# A minibinder at the surface of a MarR family regulator

The target was a MarR family winged helix-turn-helix transcriptional regulator from Actinomycetes: MSRVTPVFIDLVRVETRLYNAVSARLSAELGLSLGQFEMLEIIGRIPGCRVLDIVGEIGITVGAVSKAVDRLVAAGWCERVAHPQDRRSSVLQLTPDGAKQLTASRPVVESEVAALTSAVSPDDLARISTTLSTLRTSLEAHCGSRPEAT

The starting design was a 65-residue minibinder: PPSFEEIFLELRPEIPEALLELVREAKEKYNGGEPEEFRELLEELEDKALDGGFNPTFFYYYIFA

This is the structural model for those sequences.
Amino acid sequence: MSRVTPVFIDLVRVETRLYNAVSARLSAELGLSLGQFEMLEIIGRIPGCRVLDIVGEIGITVGAVSKAVDRLVAAGWCERVAHPQDRRSSVLQLTPDGAKQLTASRPVVESEVAALTSAVSPDDLARISTTLSTLRTSLEAHCGSRPEAT
Amino acid sequence: PPSFEEIFLELRPEIPEALLELVREAKEKYNGGEPEEFRELLEELEDKALDGGFNPTFFYYYIFA
């Protein structure tokens, strides 16, 4: 516990600084937030994407996702289409402008992340990536286990 | 360990006070057993965080701790 807590806190610090910097650059250059980029990416990647798919990917409330999707629709980047086989849900898809926005945004995200991590060698980044993948896989397998004390 | 507010202020030099206040209010309602008001505050917090370019799930460490 004591040795792991500092690692967890540093993960939070690193993620937050990367997220905020990337989001600020996207907003300044292309007029969207990183959260909007993430949603466009999910919608473009998942055929027949629904609000609940975004909820599952991001892990926030349905209401917040639905409001954020409404803003993507208002921006002209996304549209809601009624699902012909499930009247209680709608399908989300990118508009041509939304696909262009996603394509333009991806290299900006990649460039800013690369710049912000340039103090770390490629070998160390690869080790970090491997270690985080191991942890992610372990946590995903653990989600079905006992609900005992943490 | 440092408090969520300390970490949040450390990491966000331009955090809107209104957003930080929503985080505190959501935690109070969560701890106070007021589920409908908590859900509404959480949705508002997440919505404002997304709109302002902040990662909304960052607050979960503090709220649910």

The site took in a target helix bearing I9, R13, E15, T16, R17 and Y19, a patch around S33 and G35, and a loop through I60 and T61 leading into a helix with A64, K67 and R71. Below, residues belong to the binder unless assigned to the target. Every structure and binding outcome was computed; none came from measurement.

Each variant was built on and compared with the current lead, initially the starting design.

## Helix 3 and the loop that follows it

E43F+D47N+D51E altered helix 3, where E43 lay against target T61 and G63, D47 touched target K67, and both aspartates formed salt bridges to target R71. The calculation strongly disfavored it. E51 kept its bridge, N47 lost its own, and F43 shifted from target T61 toward A64. Either loss could have contributed.

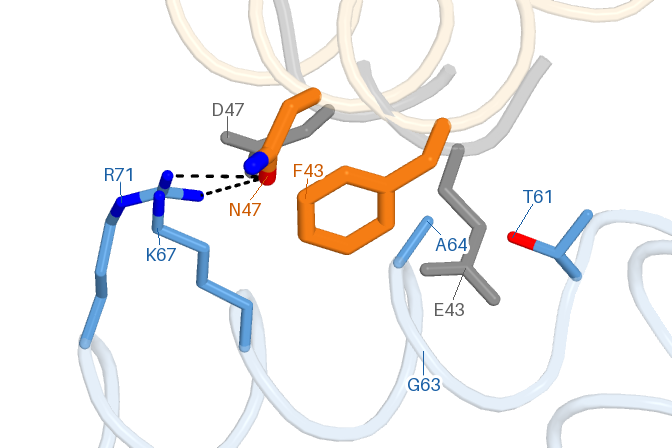
E43F and D47N near target T61, G63, K67 and R71, with old side chains gray, new ones orange and target residues blue. Throughout, dashed lines are the polar contacts of just the one model drawn; the text goes by what most predictions agree on, which may be fewer bonds.

In R12E+G53Y+N55V, R12 of helix 1 had no consistent contact, the G53 backbone hydrogen-bonded to target S23, and N55 hydrogen-bonded to target E15 beside Y19. This was computed to be highly unfavorable, and no reliable binding arrangement emerged. Valine cannot make the side-chain hydrogen bond, and tyrosine may have strained a loop shaped around glycine.

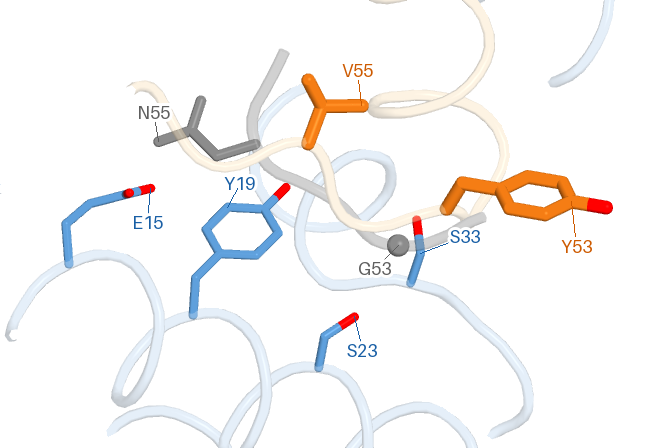
G53Y and N55V with target E15, Y19, S23 and S33.

E46R+D47E+L50F returned to helix 3. E46 nestled against target I60, T61 and A64, hydrogen-bonding to both the backbone and side chain of that threonine. D47 paired with target R71, while L50 touched target M39 and I60 and bonded through its backbone to target S33. The variant was heavily disfavored, with its placement uncertain. Arginine mainly donates hydrogen bonds, so it was probably a poor substitute for an accepting carboxylate.

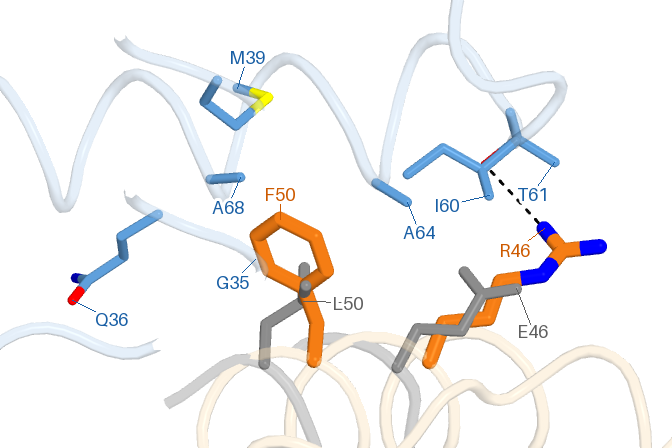
L50F and E46R among target M39, I60, T61 and A64.

E10D+L11D+E46I+N55M reached across the interface. In helix 1, E10 formed a salt bridge with target R13 and L11 rested on target T16; E46 and N55 held target T61 and E15, respectively. The computed result was very unfavorable, again without a dependable complex. Polar contacts had become nonpolar and a hydrophobic one charged, so no single cause could be assigned.

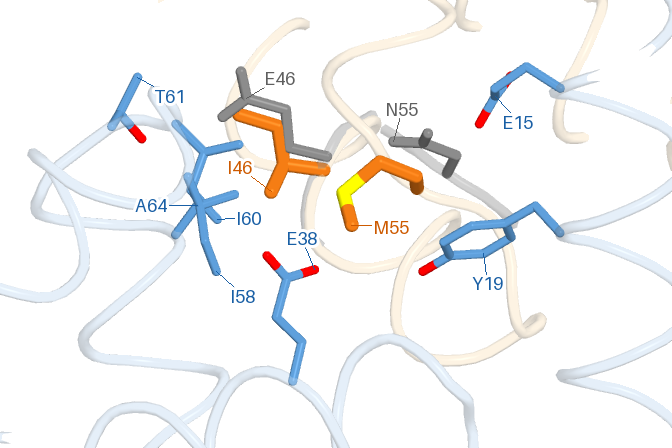
E46I and N55M with target E15, Y19, I60 and T61.

E46G, on its own, removed the side chain that gripped the target's I60–T61 loop. The calculation disfavored it strongly and could not place the binder with confidence. This isolated position 46 as important, probably for its hydrogen bonds and packing, although glycine may also have destabilized the helix.

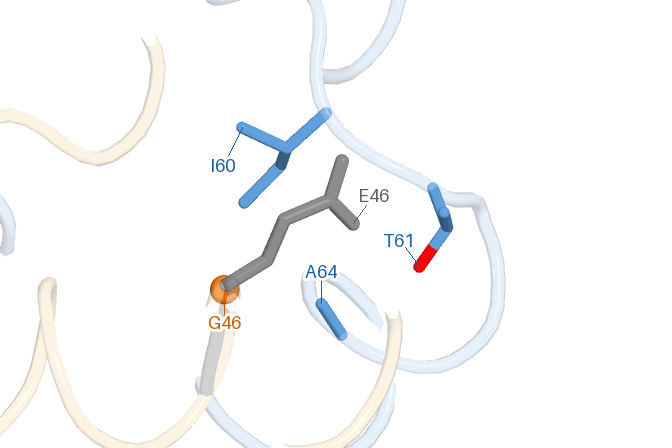
E46G beside target I60, T61 and A64.

## The flank of helix 1 and the face of helix 3

I7V trimmed a helix 1 residue that only grazed target V12. It was computed to be neutral and was not kept. V7 settled on target I9, and E14 gained a salt bridge to target R17, but these contacts brought no evident advantage.

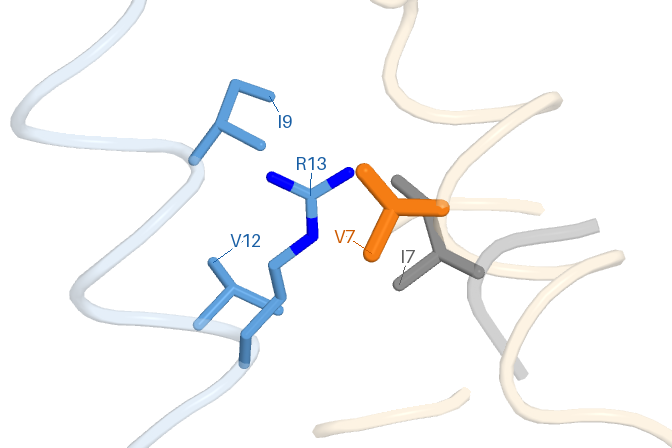
I7V near target I9, V12 and R13.

P2N+L42I+E43S+E46R changed an N-terminal proline lying on target I9 and the helix 3 residues surrounding target T61. It proved strongly unfavorable in the calculation, which found no trustworthy docking. Losing the E46 carboxylate was a plausible cause, though the other replacements may have added to it.

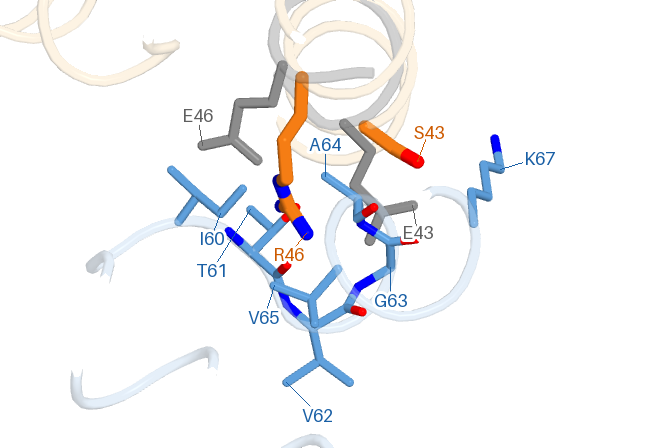
E46R and E43S, with the variant laid onto the earlier design's pose, near target I60, T61, G63 and A64.

E46I+D47E+D51V replaced the glutamate bonded to target T61 and the aspartates paired with target R71. The calculation disfavored this variant. I46 still touched target I60 and A64 but made no hydrogen bonds, and P56 lost target I60. E47 kept the salt bridge, while V51 packed against target A68 and R71 and made a backbone bond to target S33. Nonpolar packing apparently did not repay the lost polar contacts.

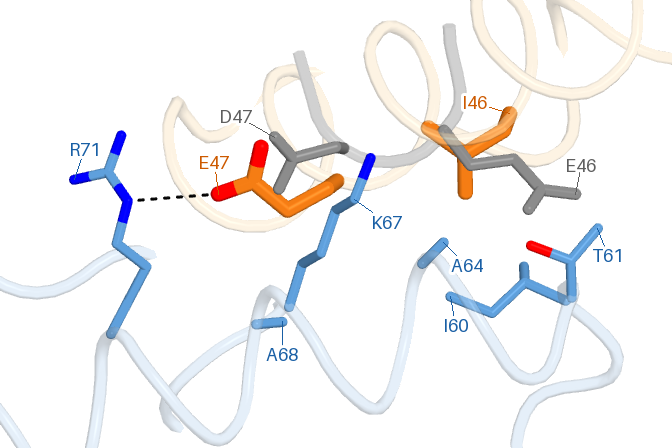
D47E and E46I with target I60, T61, A64, K67 and R71.

L50I changed the branching of the side chain resting on target M39 and I60. The calculation was essentially indifferent, so leucine stayed. I50 preserved the backbone bond to target S33 and packed against target G35 and A68 instead, seemingly an even exchange.

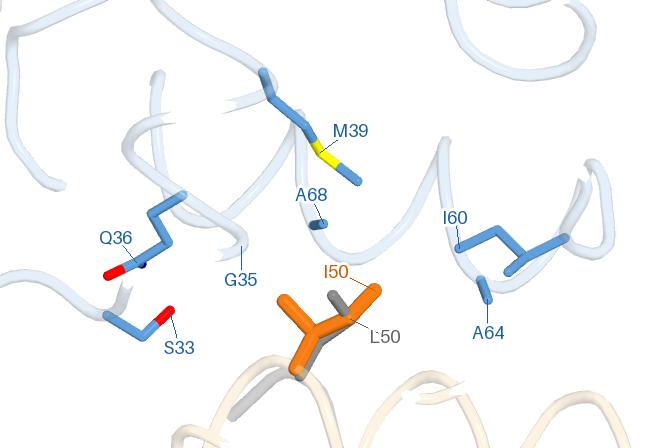
L50I among target S33, G35, M39, I60 and A68.

L42K put a charge where leucine had leaned on target T61. This was neither favored nor disfavored, and the current lead stood. K42 only brushed the threonine and F58 lost target V12, suggesting that neither contact carried much weight.

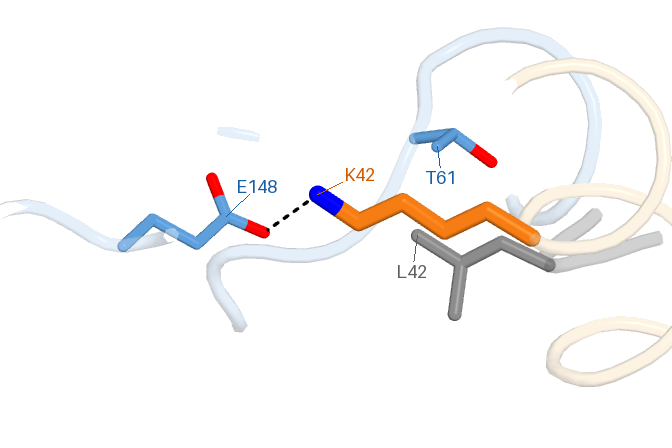
L42K with target T61 and E148.

## Contacts along the target's R13–N20 helix

In L11A+E46Q+G53A+F54Q, the original residues lay on target T16, bonded to target T61, bonded to target S23 and skimmed target Y19 and N20, respectively. The combination was computed to be unfavorable. Q46 retained the hydrogen bonds to target T61, but A53 lost the bond to target S23, A11 touched target R13 instead of T16, and F58 left target V12 and T16. Despite R12 reaching target T16, poorer packing along this helix may explain the decline.

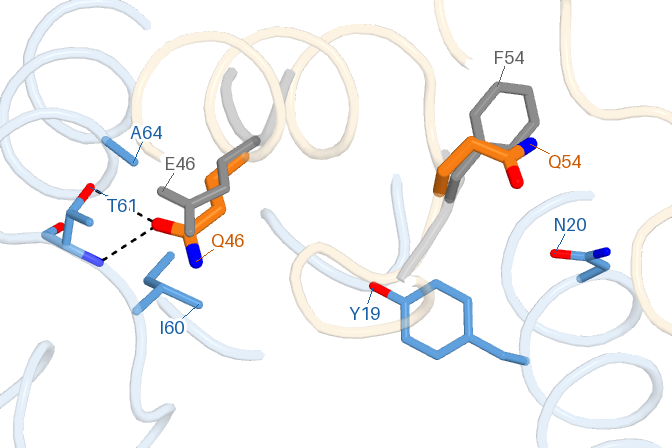
E46Q and F54Q with target Y19, N20, I60 and T61.

L11Y+R12T+G53L+N55Y changed the leucine on target T16, its unengaged neighbor, and the loop residues bonded to target S23 and E15. It was sharply disfavored by the calculation and had no well-defined bound position. Bulky side chains at 53 and 55 may have disrupted the loop; the tyrosine at 11 could not be judged separately.

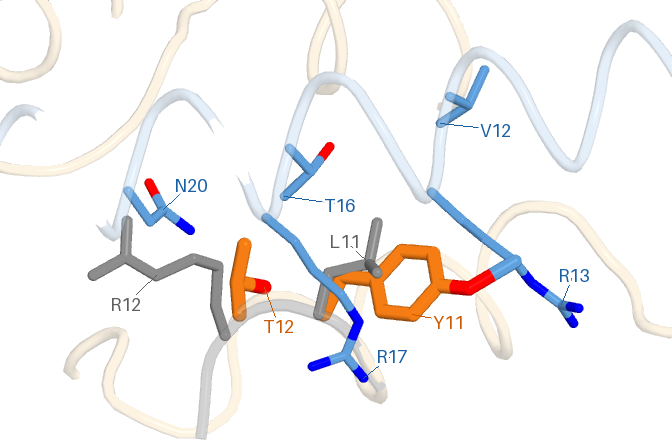
L11Y and R12T near target R13, T16, R17 and N20.

L11F alone enlarged the side chain on target T16. The calculation favored it, and it became the current lead. F11 spread across target R13, T16 and R17, although F58 lost target V12. The ring probably covered more of the threonine and the aliphatic stems of the flanking arginines than leucine could.

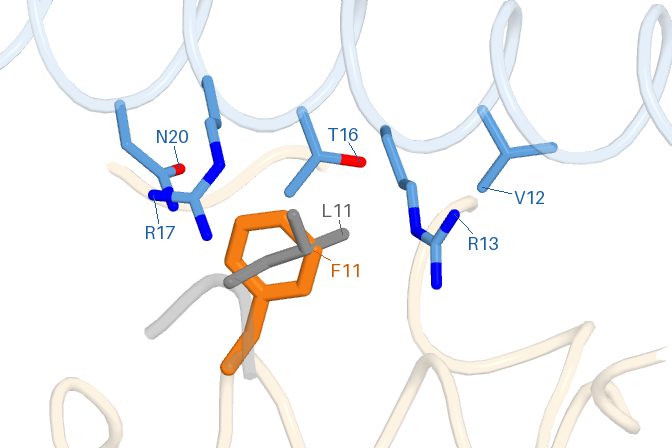
L11F against target R13, T16 and R17.

I7V+D47A+N55K+T57Q came next. In the current lead, I7 touched target I9, D47 engaged target K67 and R71, N55 hydrogen-bonded to target E15, and T57 in helix 4 barely reached the target's I58–I60 stretch. The set was computed to be favorable and was carried forward whole.

V7 stayed on target I9, and A47 packed on target A64 and K67. K55 formed a salt bridge with target E15, Q57 hydrogen-bonded to the backbone of target I58 and G59, and E14 paired with target R17. These gains plausibly outweighed the lost bonds from position 47 to target R71 and from G53 to target S23, but no replacement could be credited individually.

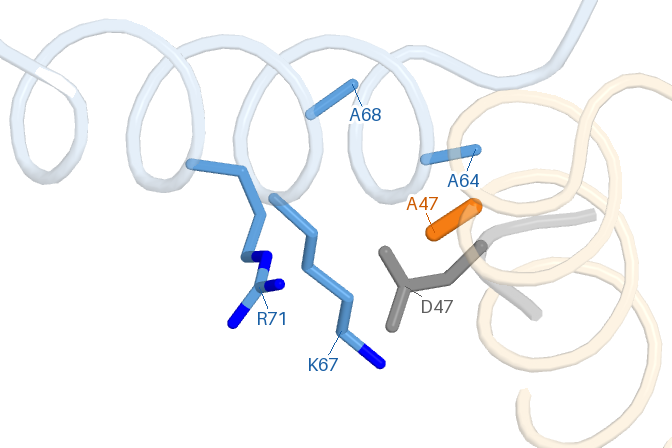
D47A with target A64, K67, A68 and R71.

## Helices 1 and 3 on either side of the site

V7E+E43D+E46D placed a charge against target I9 and shortened the glutamates beside target T61. The calculation came out strongly against it, yielding no convincing complex. Aspartate at 46 may have been too short to reach the threonine, while glutamate at 7 would have suited a hydrophobic neighbor poorly.

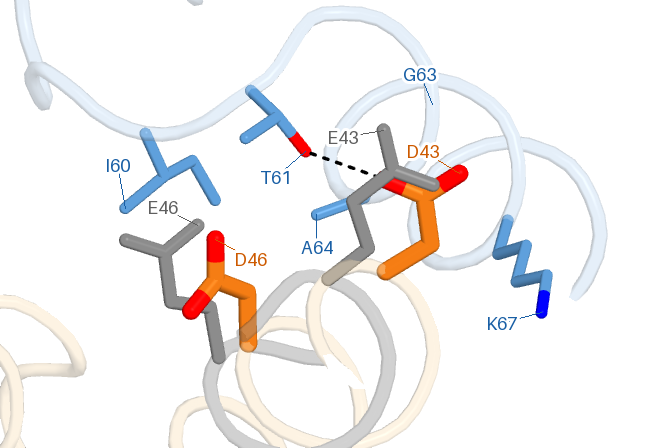
E43D and E46D near target I60, T61, G63 and A64.

F11G removed the ring lying across target R13, T16 and R17. This was computed to be very unfavorable. G11 made a backbone hydrogen bond to target R17 and P13 reached target N20, but F4 lost target I9, E14 lost its salt bridge, and K55 no longer packed on target E15. The ring seemed to help seat the surrounding interface, though glycine may also have loosened helix 1.

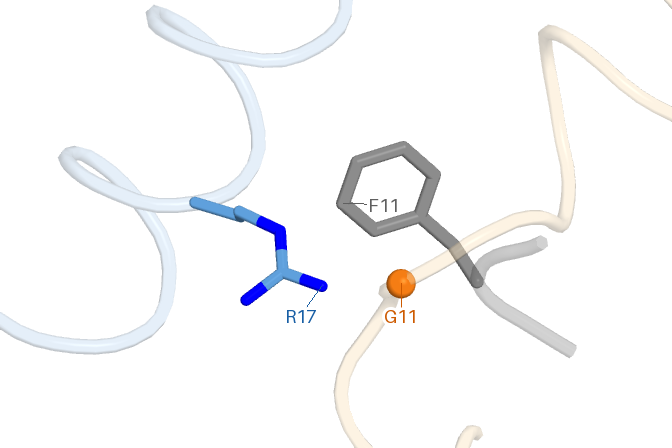
F11G, with the old binder laid onto the new pose, beside target R17.

E43Y exchanged the glutamate on target T61 and G63 for an aromatic residue. The calculation disfavored the exchange. Y43 touched only target G63, having lost the threonine just as F43 had earlier. A rigid ring probably fitted this spot less well than a flexible glutamate.

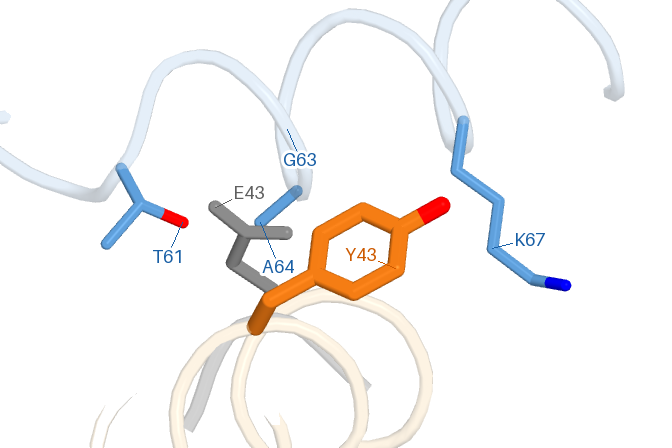
E43Y with target T61, G63, A64 and K67.

F4L+K48E+L50I involved F4 on target F8 and I9, K48 with no persistent partner, and L50, by now against target G35 and I60. Favored by the calculation, it took over as the current lead. L4 kept the same neighbors, I50 added target A68, and target R71 gained a salt bridge from E48 and a backbone bond from A47. Reversing the charge near that arginine was a likely contributor, since L50I had been neutral in an earlier setting, but it was never tested alone.

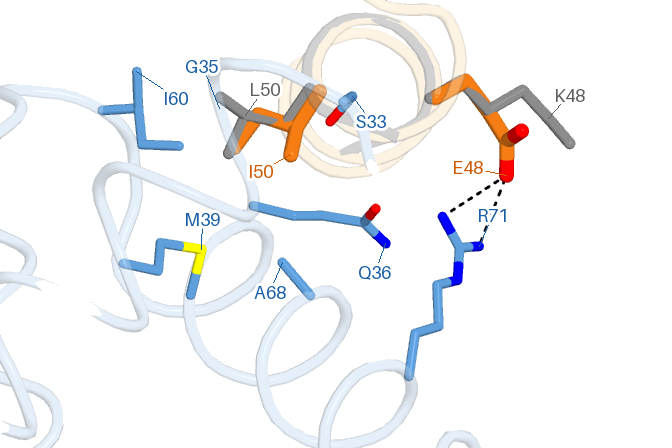
L50I and K48E with target S33, G35, I60, A68 and R71.

P1S+D51F+F54Y changed P1 on target P6, F54 on target N20, and D51, which now bonded to target Q36 as well as R71. The computed outcome was about level, and the variant was not adopted. S1 scarcely touched target P6, while Y54 stayed on target N20. F51 packed on target R71 without the aspartate's polar bonds, and A47 lost its backbone bond. The contacts did not clearly explain this tolerance, though E48 may have helped.

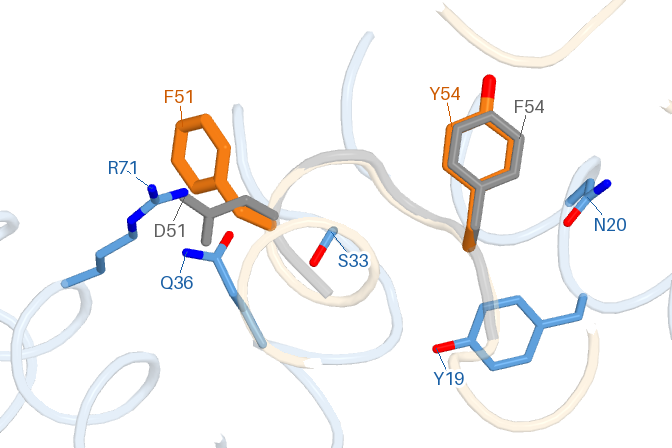
D51F and F54Y near target Y19, N20, Q36 and R71.

## The assembled interface

The best design carried F4L+I7V+L11F+D47A+K48E+L50I+N55K+T57Q. It was strongly favored over the start by the calculation, and its interface was predicted with confidence.

Its sequence was: PPSLEEVFLEFRPEIPEALLELVREAKEKYNGGEPEEFRELLEELEAEAIDGGFKPQFFYYYIFA

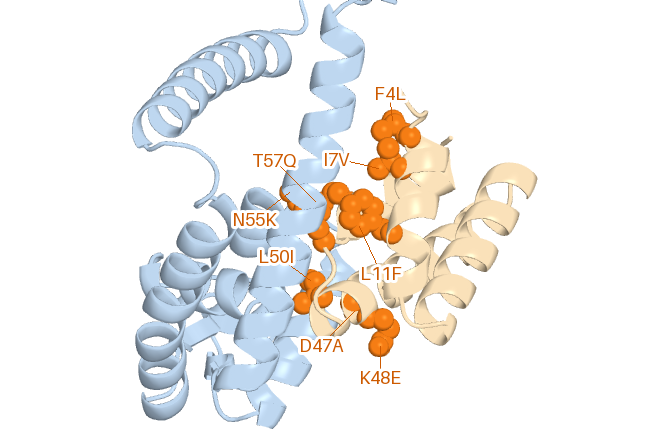
The final complex, with the target pale blue, the binder pale orange and side chains that differ from the start as orange spheres.

## What this target wants from a binder

The clearest predicted preferences were for glutamate at 46, hydrogen-bonded to target T61, and phenylalanine at 11, spread over target T16 and R17. Glycine was strongly disfavored at either position. Every variant that replaced E46 was disfavored, although most carried other changes too. At 43, the predictions favored glutamate over tyrosine.

Around these positions, the predictions favored complementary charges: E10 and E14 facing target R13 and R17, E48 near target R71, and K55 facing target E15. They also favored a design with Q57 reaching the target's loop backbone and a small residue at 47. Support for these features came from combinations or retained contacts, so it was less direct.

Position 50 accepted leucine or isoleucine, and positions 7 and 42 tolerated the single replacements tried. Bulky residues at 53, paired with loss of a small polar residue at 55, appeared only in strongly disfavored variants. The predictions therefore argued for keeping glycine in that loop and a polar partner for target E15.